Scientist: The target is an amino-acid acetyltransferase from Pseudomonadota, possibly a single domain of it: MKLTTVSNKRRLIIEIGYFSLMKRDNSVIGCAALYPYPDEKTAELGCVVVSPEYRKNGLADILLQHIETQARAQGLTQLFCLTTHTSHWFMERGFAPAALSDLPAKKQAFYNAGRRSKPYVKSLN

The starting minibinder is: QILVYRIPSLEEFEKKIRAKKLSKGGNALIKKFLKDVDEAKKFLKKQADEFPDADPDELGRLVN

The two are predicted to dock like this:
């Protein structure tokens, strides 16, 4: 029990630098993540989440723009995401369906073929 | 009113603390960092637990 709790907290702290917060009046209302694969000049958009109460107000677009700015600042030229239910939202924003072989090699190794999510890719120029 | 920012990695945070090593500003940075980590975890867990429409592949890393 203690080791599991410590391991979970260590893993959270190690990965937290991939995350950005959106706050309104000091309350978290959104979150987004960027996981870089620098050797392949690409990154995974790990999530773009806005509280249901604040959706349909362009806030998720602000989060995506923030992530894209960060990715370009790191010299990355491509983003990908894995999604089941939000593919239309991403395609409206320049993502296109992609094959598993288009993903970074390390991500391909962890991809579960039985999962329902599908890859989408966006060029950052 | 709306604020968007990236949470620093542990390495970036440690550099900030080292740069402020003899000041009260270091304690405030530690408190802010730990608060952001805690709030991110709580937010992601709430989305996963209360809103099953959320994409589990996008939410899984902090809560698992």

Colleague: All the structures and binding effects here come from computation, and none from measurement.

Scientist: What do S9V and A40R do to the binder?

Colleague: Predicted affinity falls sharply, and no reliable bound structure emerges. Loop residue S9 only grazed target G17, while helix residue A40 sat near target I16 and L21. A long, charged arginine may fit poorly beside those hydrophobic residues, but the changes aren't separated. The starting design remains the current lead.

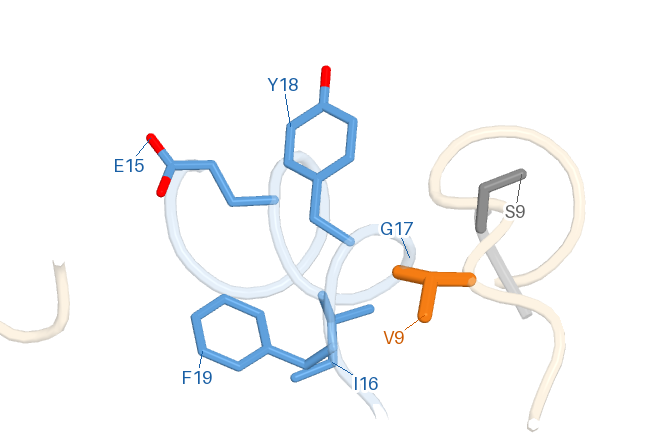
S9V laid onto the earlier pose near target I16, G17 and F19, with the old side chain gray, the new one orange and target residues blue. Throughout, dashed lines are the polar contacts of just the one model drawn; some don't hold up in repeat predictions, and the text doesn't count them.

Scientist: How about L3T, D57R and R61H?

Colleague: Predicted affinity holds steady, so the lead stays. Strand residue T3 keeps the backbone hydrogen bond to target K23. In the binder's C-terminal loop, position 57 trades its salt bridge with target R115 for one with E44, which R61 used to engage. H61 lies against target T83, T86 and F90 instead. The gains and losses may cancel.

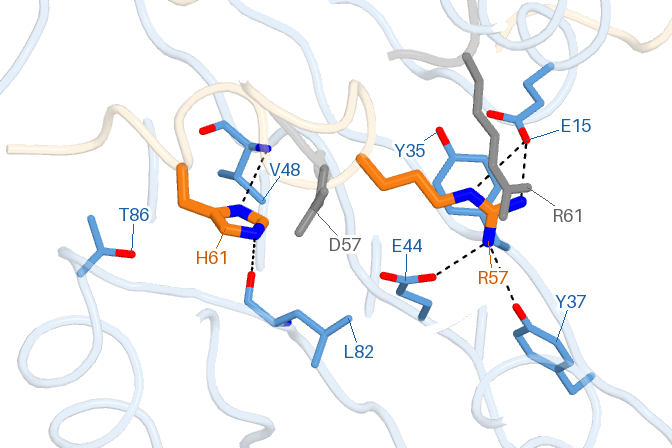
R61H and D57R, with the old binder laid onto the new pose, near target Y35, E44 and T86.

Scientist: And K35Q with L62V?

Colleague: There is no real shift in predicted affinity, and neither is kept. Q35 removes a positive helix charge near target K23 but finds no lasting partner. Loop residue L62 rested against target L12 and F19, whereas V62 just brushes V48, so those leucine contacts seem dispensable.

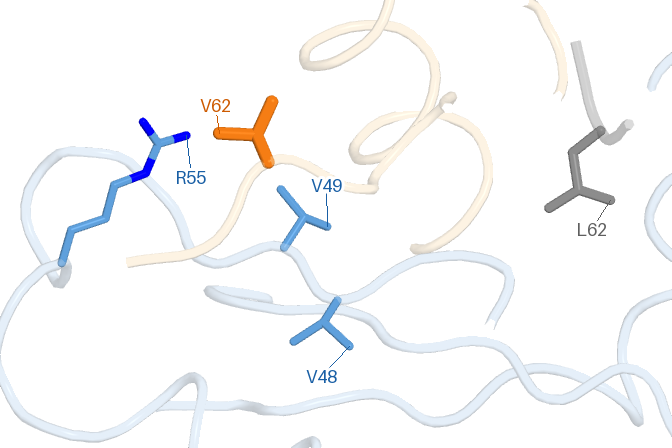
L62V, with the old binder laid onto the new pose, near target V48, V49 and R55.

Scientist: What happens with Y5W, S9T and E58W?

Colleague: This mutant's predicted affinity falls. On the strand, W5 still lies against target L21 and K23 but loses tyrosine's hydrogen bond to K23. T9 and loop residue W58 touch the target only lightly, like their predecessors. The binder's R6 and F33 also lose their contacts with target G17 and I16, so the missing hydroxyl is only one possible cause.

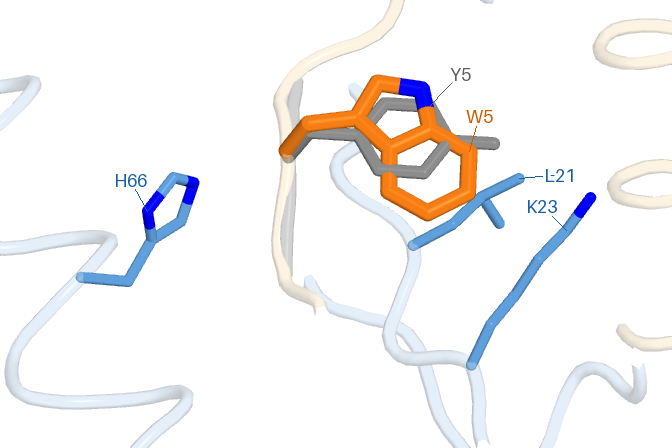
Y5W beside target L21, K23 and H66.

Scientist: Suppose the changes are Y5M, I7L and F51I?

Colleague: Predicted affinity falls. Just past the strand, L7 preserves isoleucine's contacts with target I16, F19 and L21. M5, however, keeps only its backbone bond to L21, and loop residue I51 loses phenylalanine's contact with target P52. Either lost ring could matter.

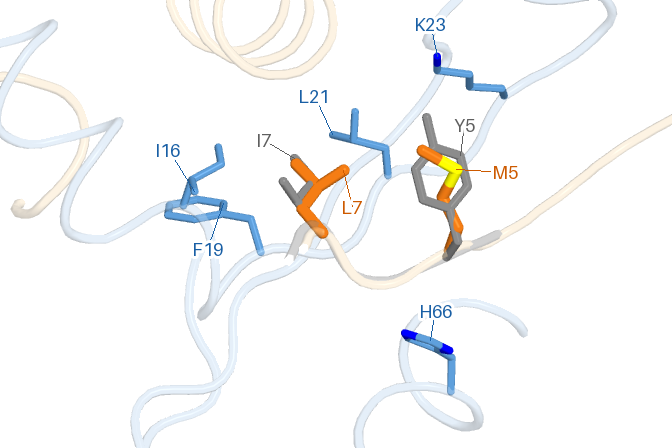
I7L and Y5M near target I16, F19, L21 and K23.

Scientist: What about D36R and R61I?

Colleague: They bring a steep fall in predicted affinity. Helix residue D36 formed a salt bridge with target K23, which a positive arginine can't replace. I61 likewise gives up the bridge to target E44. Since H61 was tolerated without that bridge, I suspect the charge reversal, though isoleucine may contribute.

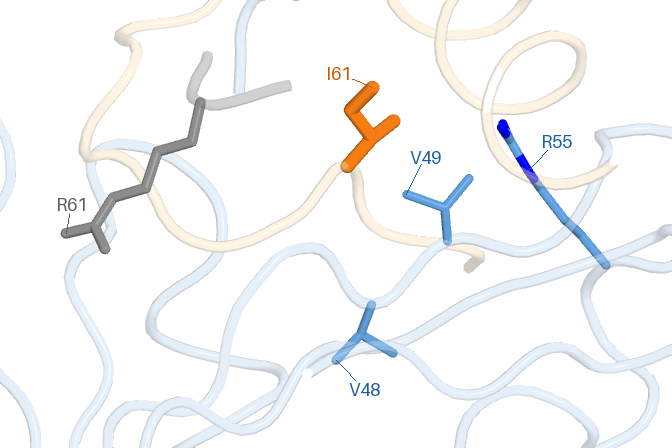
R61I, with the old binder laid onto the new pose, near target V48, V49 and R55.

Scientist: How does the mutant with Y5I, S9I and D55H fare?

Colleague: Its predicted affinity falls sharply, with no dependable pose to inspect. It replaces the tyrosine against target L21 and K23, the serine near G17, and the loop aspartate that hydrogen-bonded to T83 and T84. I can't tell which matters most.

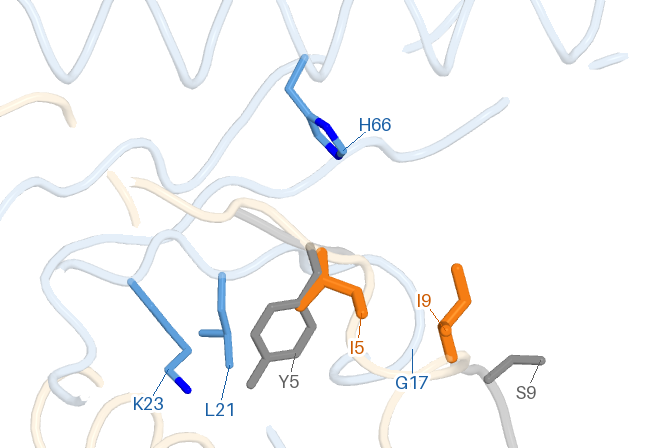
Y5I and S9I near target G17, L21 and K23.

Scientist: And E39G with F43P?

Colleague: Predicted affinity falls a long way. G39 loses glutamate's salt bridge to target K23. F43 covered target V28, I29, G30, C31 and V49, while proline reaches only V28 and C31. Glycine and proline also tend to destabilize helices, and both land in the binder's second helix.

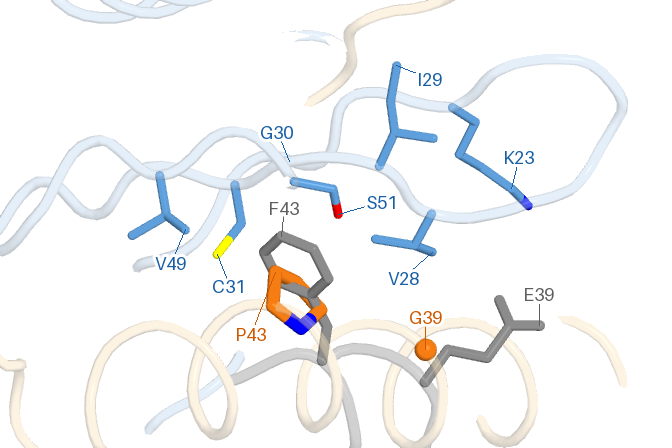
F43P and E39G near target K23, V28, C31 and V49.

Scientist: What comes of K35M, F43Y and R61F?

Colleague: Predicted affinity is essentially unchanged, so the lead stands. Y43 covers the same patch as phenylalanine and adds hydrogen bonds to target I29, G30 and S51. M35 removes the like charge near target K23, and F61 exchanges the E44 bridge for contacts around target F90. The patch appears to accept either ring, and the extra bonds bring no net gain here.

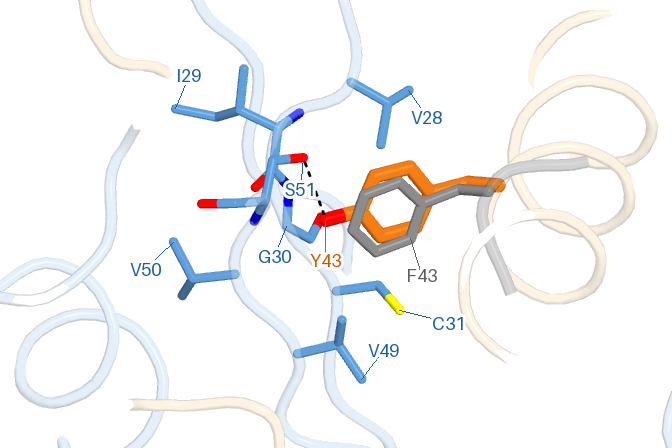
F43Y against target V28, I29, G30, C31 and S51.

Scientist: What about F33K and A40V in that helix?

Colleague: Predicted affinity falls. V40 gains contact with target I16, F19 and L21, but K33 loses phenylalanine's close fit against I16. A charge probably suits that hydrophobic surface poorly, although valine could also be crowding it.

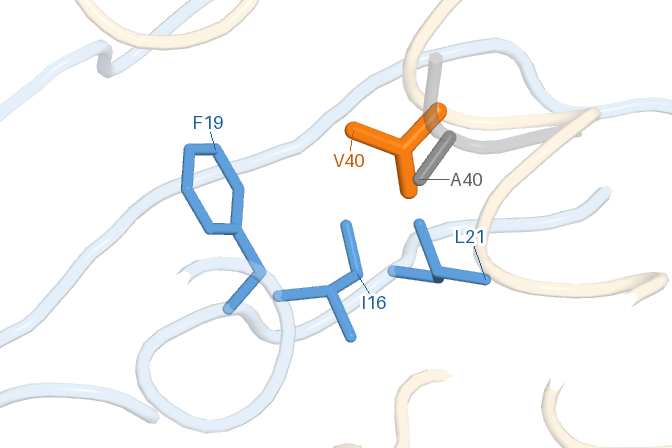
A40V beside target I16, F19 and L21.

Scientist: And A48E with L62G?

Colleague: Predicted affinity rises, and this becomes the current lead. G62 gives up leucine's contacts with target L12 and F19, and its backbone hydrogen-bonds to V50 and R55. Glycine's flexibility may let the loop settle there. Helix residue E48 only skims target S7, where alanine had no steady partner, while the binder's E50 gains a salt bridge to target R55. Neither change can take sole credit.

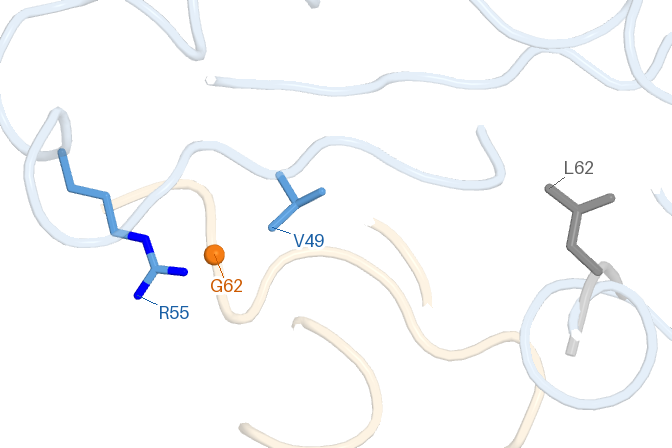
L62G, with the old binder laid onto the new pose, near target V49 and R55.

Scientist: On that lead, what do Q1M, D57R and L59A do?

Colleague: Predicted affinity rises, so all three join the current lead. D57 bridged to target K107 and R115 but sat near negative E44. R57 pairs with E44 and lies against Y35, though it is close to positive K107. Loop residue A59 sheds much of leucine's hydrophobic contact yet keeps the backbone bonds to target L82 and T83. At the N-terminus, M1 gains backbone bonding to target D25. D57R gave no gain in its earlier combination, so any benefit may depend on its surroundings.

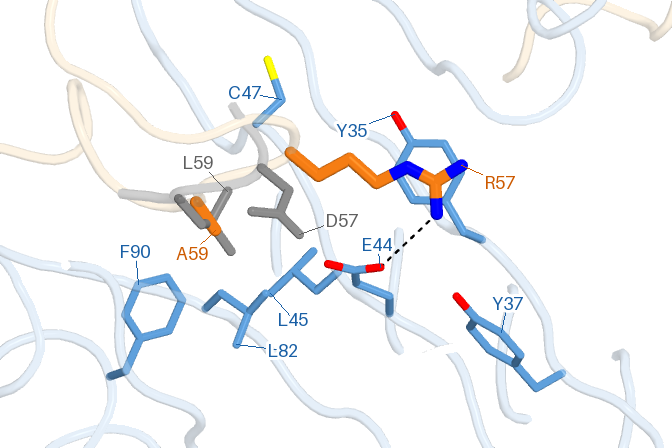
L59A and D57R near target Y35, E44, L82 and F90.

Scientist: How do V4L and I7A compare?

Colleague: That pair makes predicted affinity fall. Strand residue L4 touches target M22 and H66 just as valine did. A7 keeps its backbone bond to target F19 but no longer reaches L21, suggesting that this spot needs more hydrophobic bulk. The binder's M1 also loses its bonds to target D25.

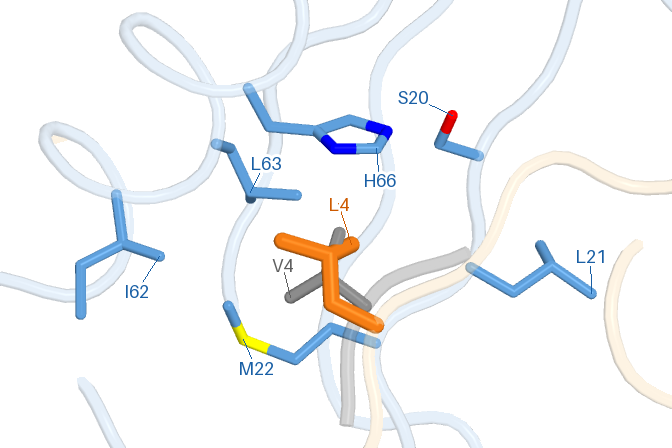
V4L near target M22, I62 and H66.

Scientist: And L3F with R61I?

Colleague: Predicted affinity falls. F3 keeps the backbone bond to target K23 and adds side-chain contact with it. I61 removes a like charge near target R116 and lightly touches V48. Both look harmless, so the contacts don't explain this result.

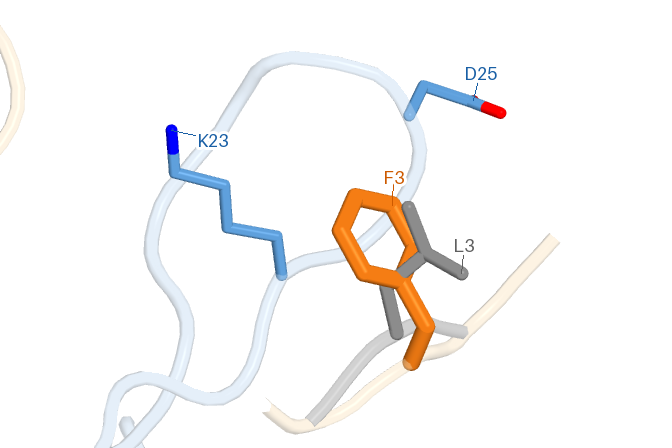
L3F beside target K23 and D25.

Scientist: What if we take R57D and G62L?

Colleague: The fall in predicted affinity is large. Both restore starting residues. D57 regains its bridges to target K107 and R115 but again faces E44. L62 contacts target V49 and R55 but loses the backbone bond to V50. The binder also loses E50's bridge to target R55 and E58's backbone bond to target C47, suggesting that arginine and glycine, as a pair, support the loop's arrangement.

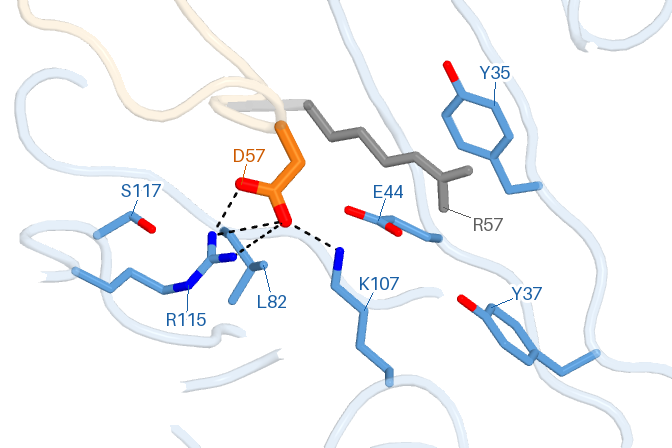
R57D among target Y35, E44, K107 and R115.

Scientist: What about L3E and E50D?

Colleague: Predicted affinity falls with these. E3 keeps the backbone bond to target K23. At the helix end, D50 loses the salt bridge to target R55, plausibly because aspartate is too short. The binder's D55 also loses contacts with target R115, R116 and S117.

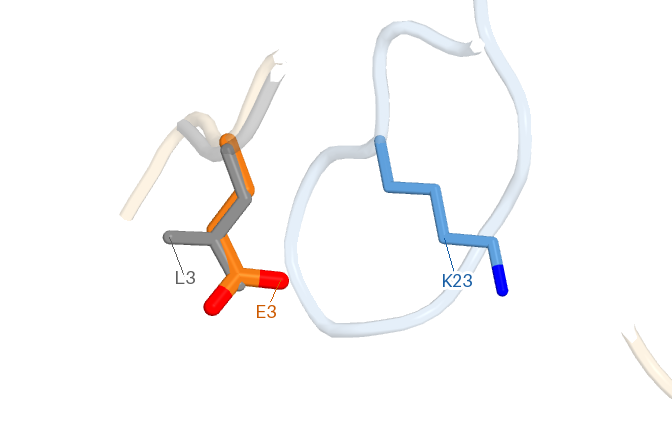
L3E beside target K23.

Scientist: And P8M with K41Q?

Colleague: Predicted affinity rises, making this the current lead. Loop residue M8 only grazes target I16 and G17, as proline did. Helix residue Q41 keeps lysine's contact with target L12 and adds K9, which a neutral side chain may approach more easily. The binder's Y5 and I7 regain contact with target L21 and F19, respectively, although M1 loses a bond to target D25. Either change could be responsible.

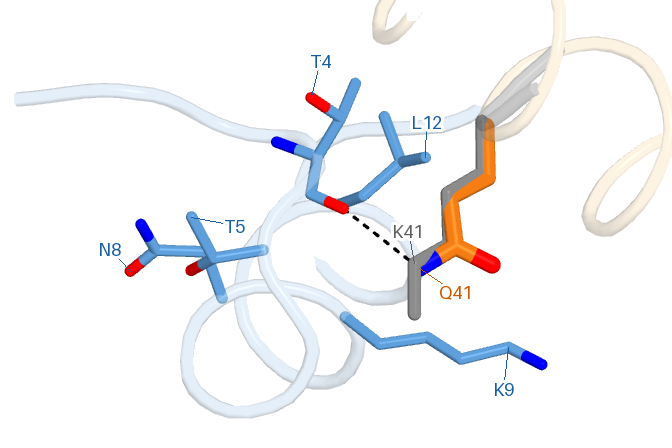
K41Q near target K9 and L12.

Scientist: What do V4P and F51H do?

Colleague: Predicted affinity falls steeply. The pose shifts, P4 loses valine's contacts with target M22 and H66, and the binder's L3 loses its backbone bond to target K23. Proline lacks a backbone NH and suits strands poorly, so it probably disrupts the pairing. Position 51 makes only glancing contact before and after.

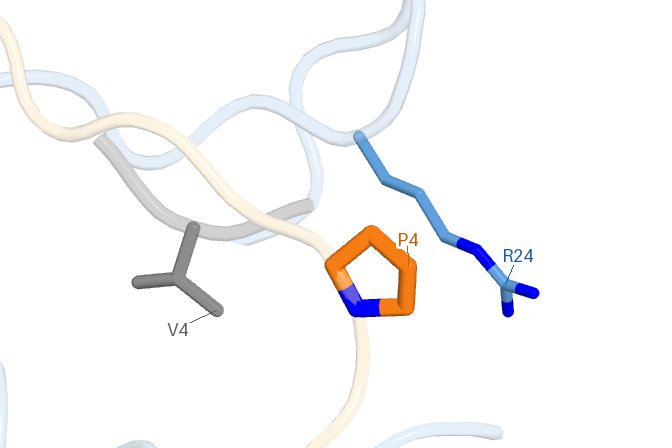
V4P, with the old binder laid onto the new pose, near target R24.

Scientist: And I7T with F33I?

Colleague: Here predicted affinity falls sharply. T7 adds hydrogen bonds to the backbone of target I16 and F19 but loses hydrophobic contact with F19. I33 hardly reaches target I16, whereas phenylalanine covered both I13 and I16. Polar bonds apparently don't make up for the lost nonpolar coverage.

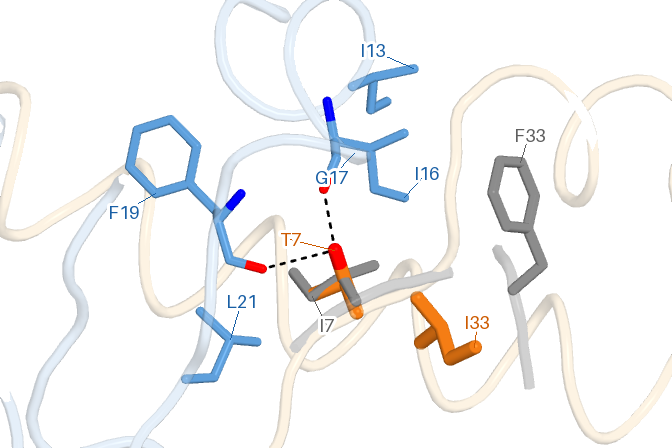
I7T and F33I near target I13, I16, F19 and L21.

Scientist: Which design comes out best overall?

Colleague: The current lead, carrying Q1M, P8M, K41Q, A48E, D57R, L59A and L62G. Its modelled interface is confident, and its predicted affinity is far above the start's. Its sequence is: MILVYRIMSLEEFEKKIRAKKLSKGGNALIKKFLKDVDEAQKFLKKQEDEFPDADPREAGRGVN

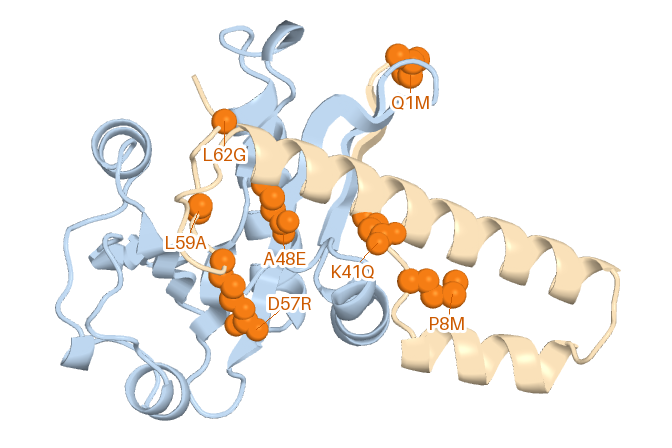
The final complex, with the target pale blue, the binder pale orange and side chains that differ from the start as orange spheres.

Scientist: So what does this target want from a binder?

Colleague: Bearing in mind that the changes came in groups, the predictions favor a strand whose backbone pairs with target L21 and K23, with V4 against target M22 and tyrosine at binder position 5. They favor large hydrophobic side chains at 7 and 33, over target I13, I16, F19 and L21, and an aromatic ring at 43, over target V28 to C31 and V49. Acidic residues at 36 and 39 suit target K23, neutral Q41 suits target K9, and glutamate at 50 reaches target R55.

In the C-terminal loop, they favor R57 facing target E44, with small residues at 59 and 62 whose backbones bond to target L82 and V50. They argue against proline in the strand or contact helix, smaller or polar residues at 7 and 33, and a positive charge at 36.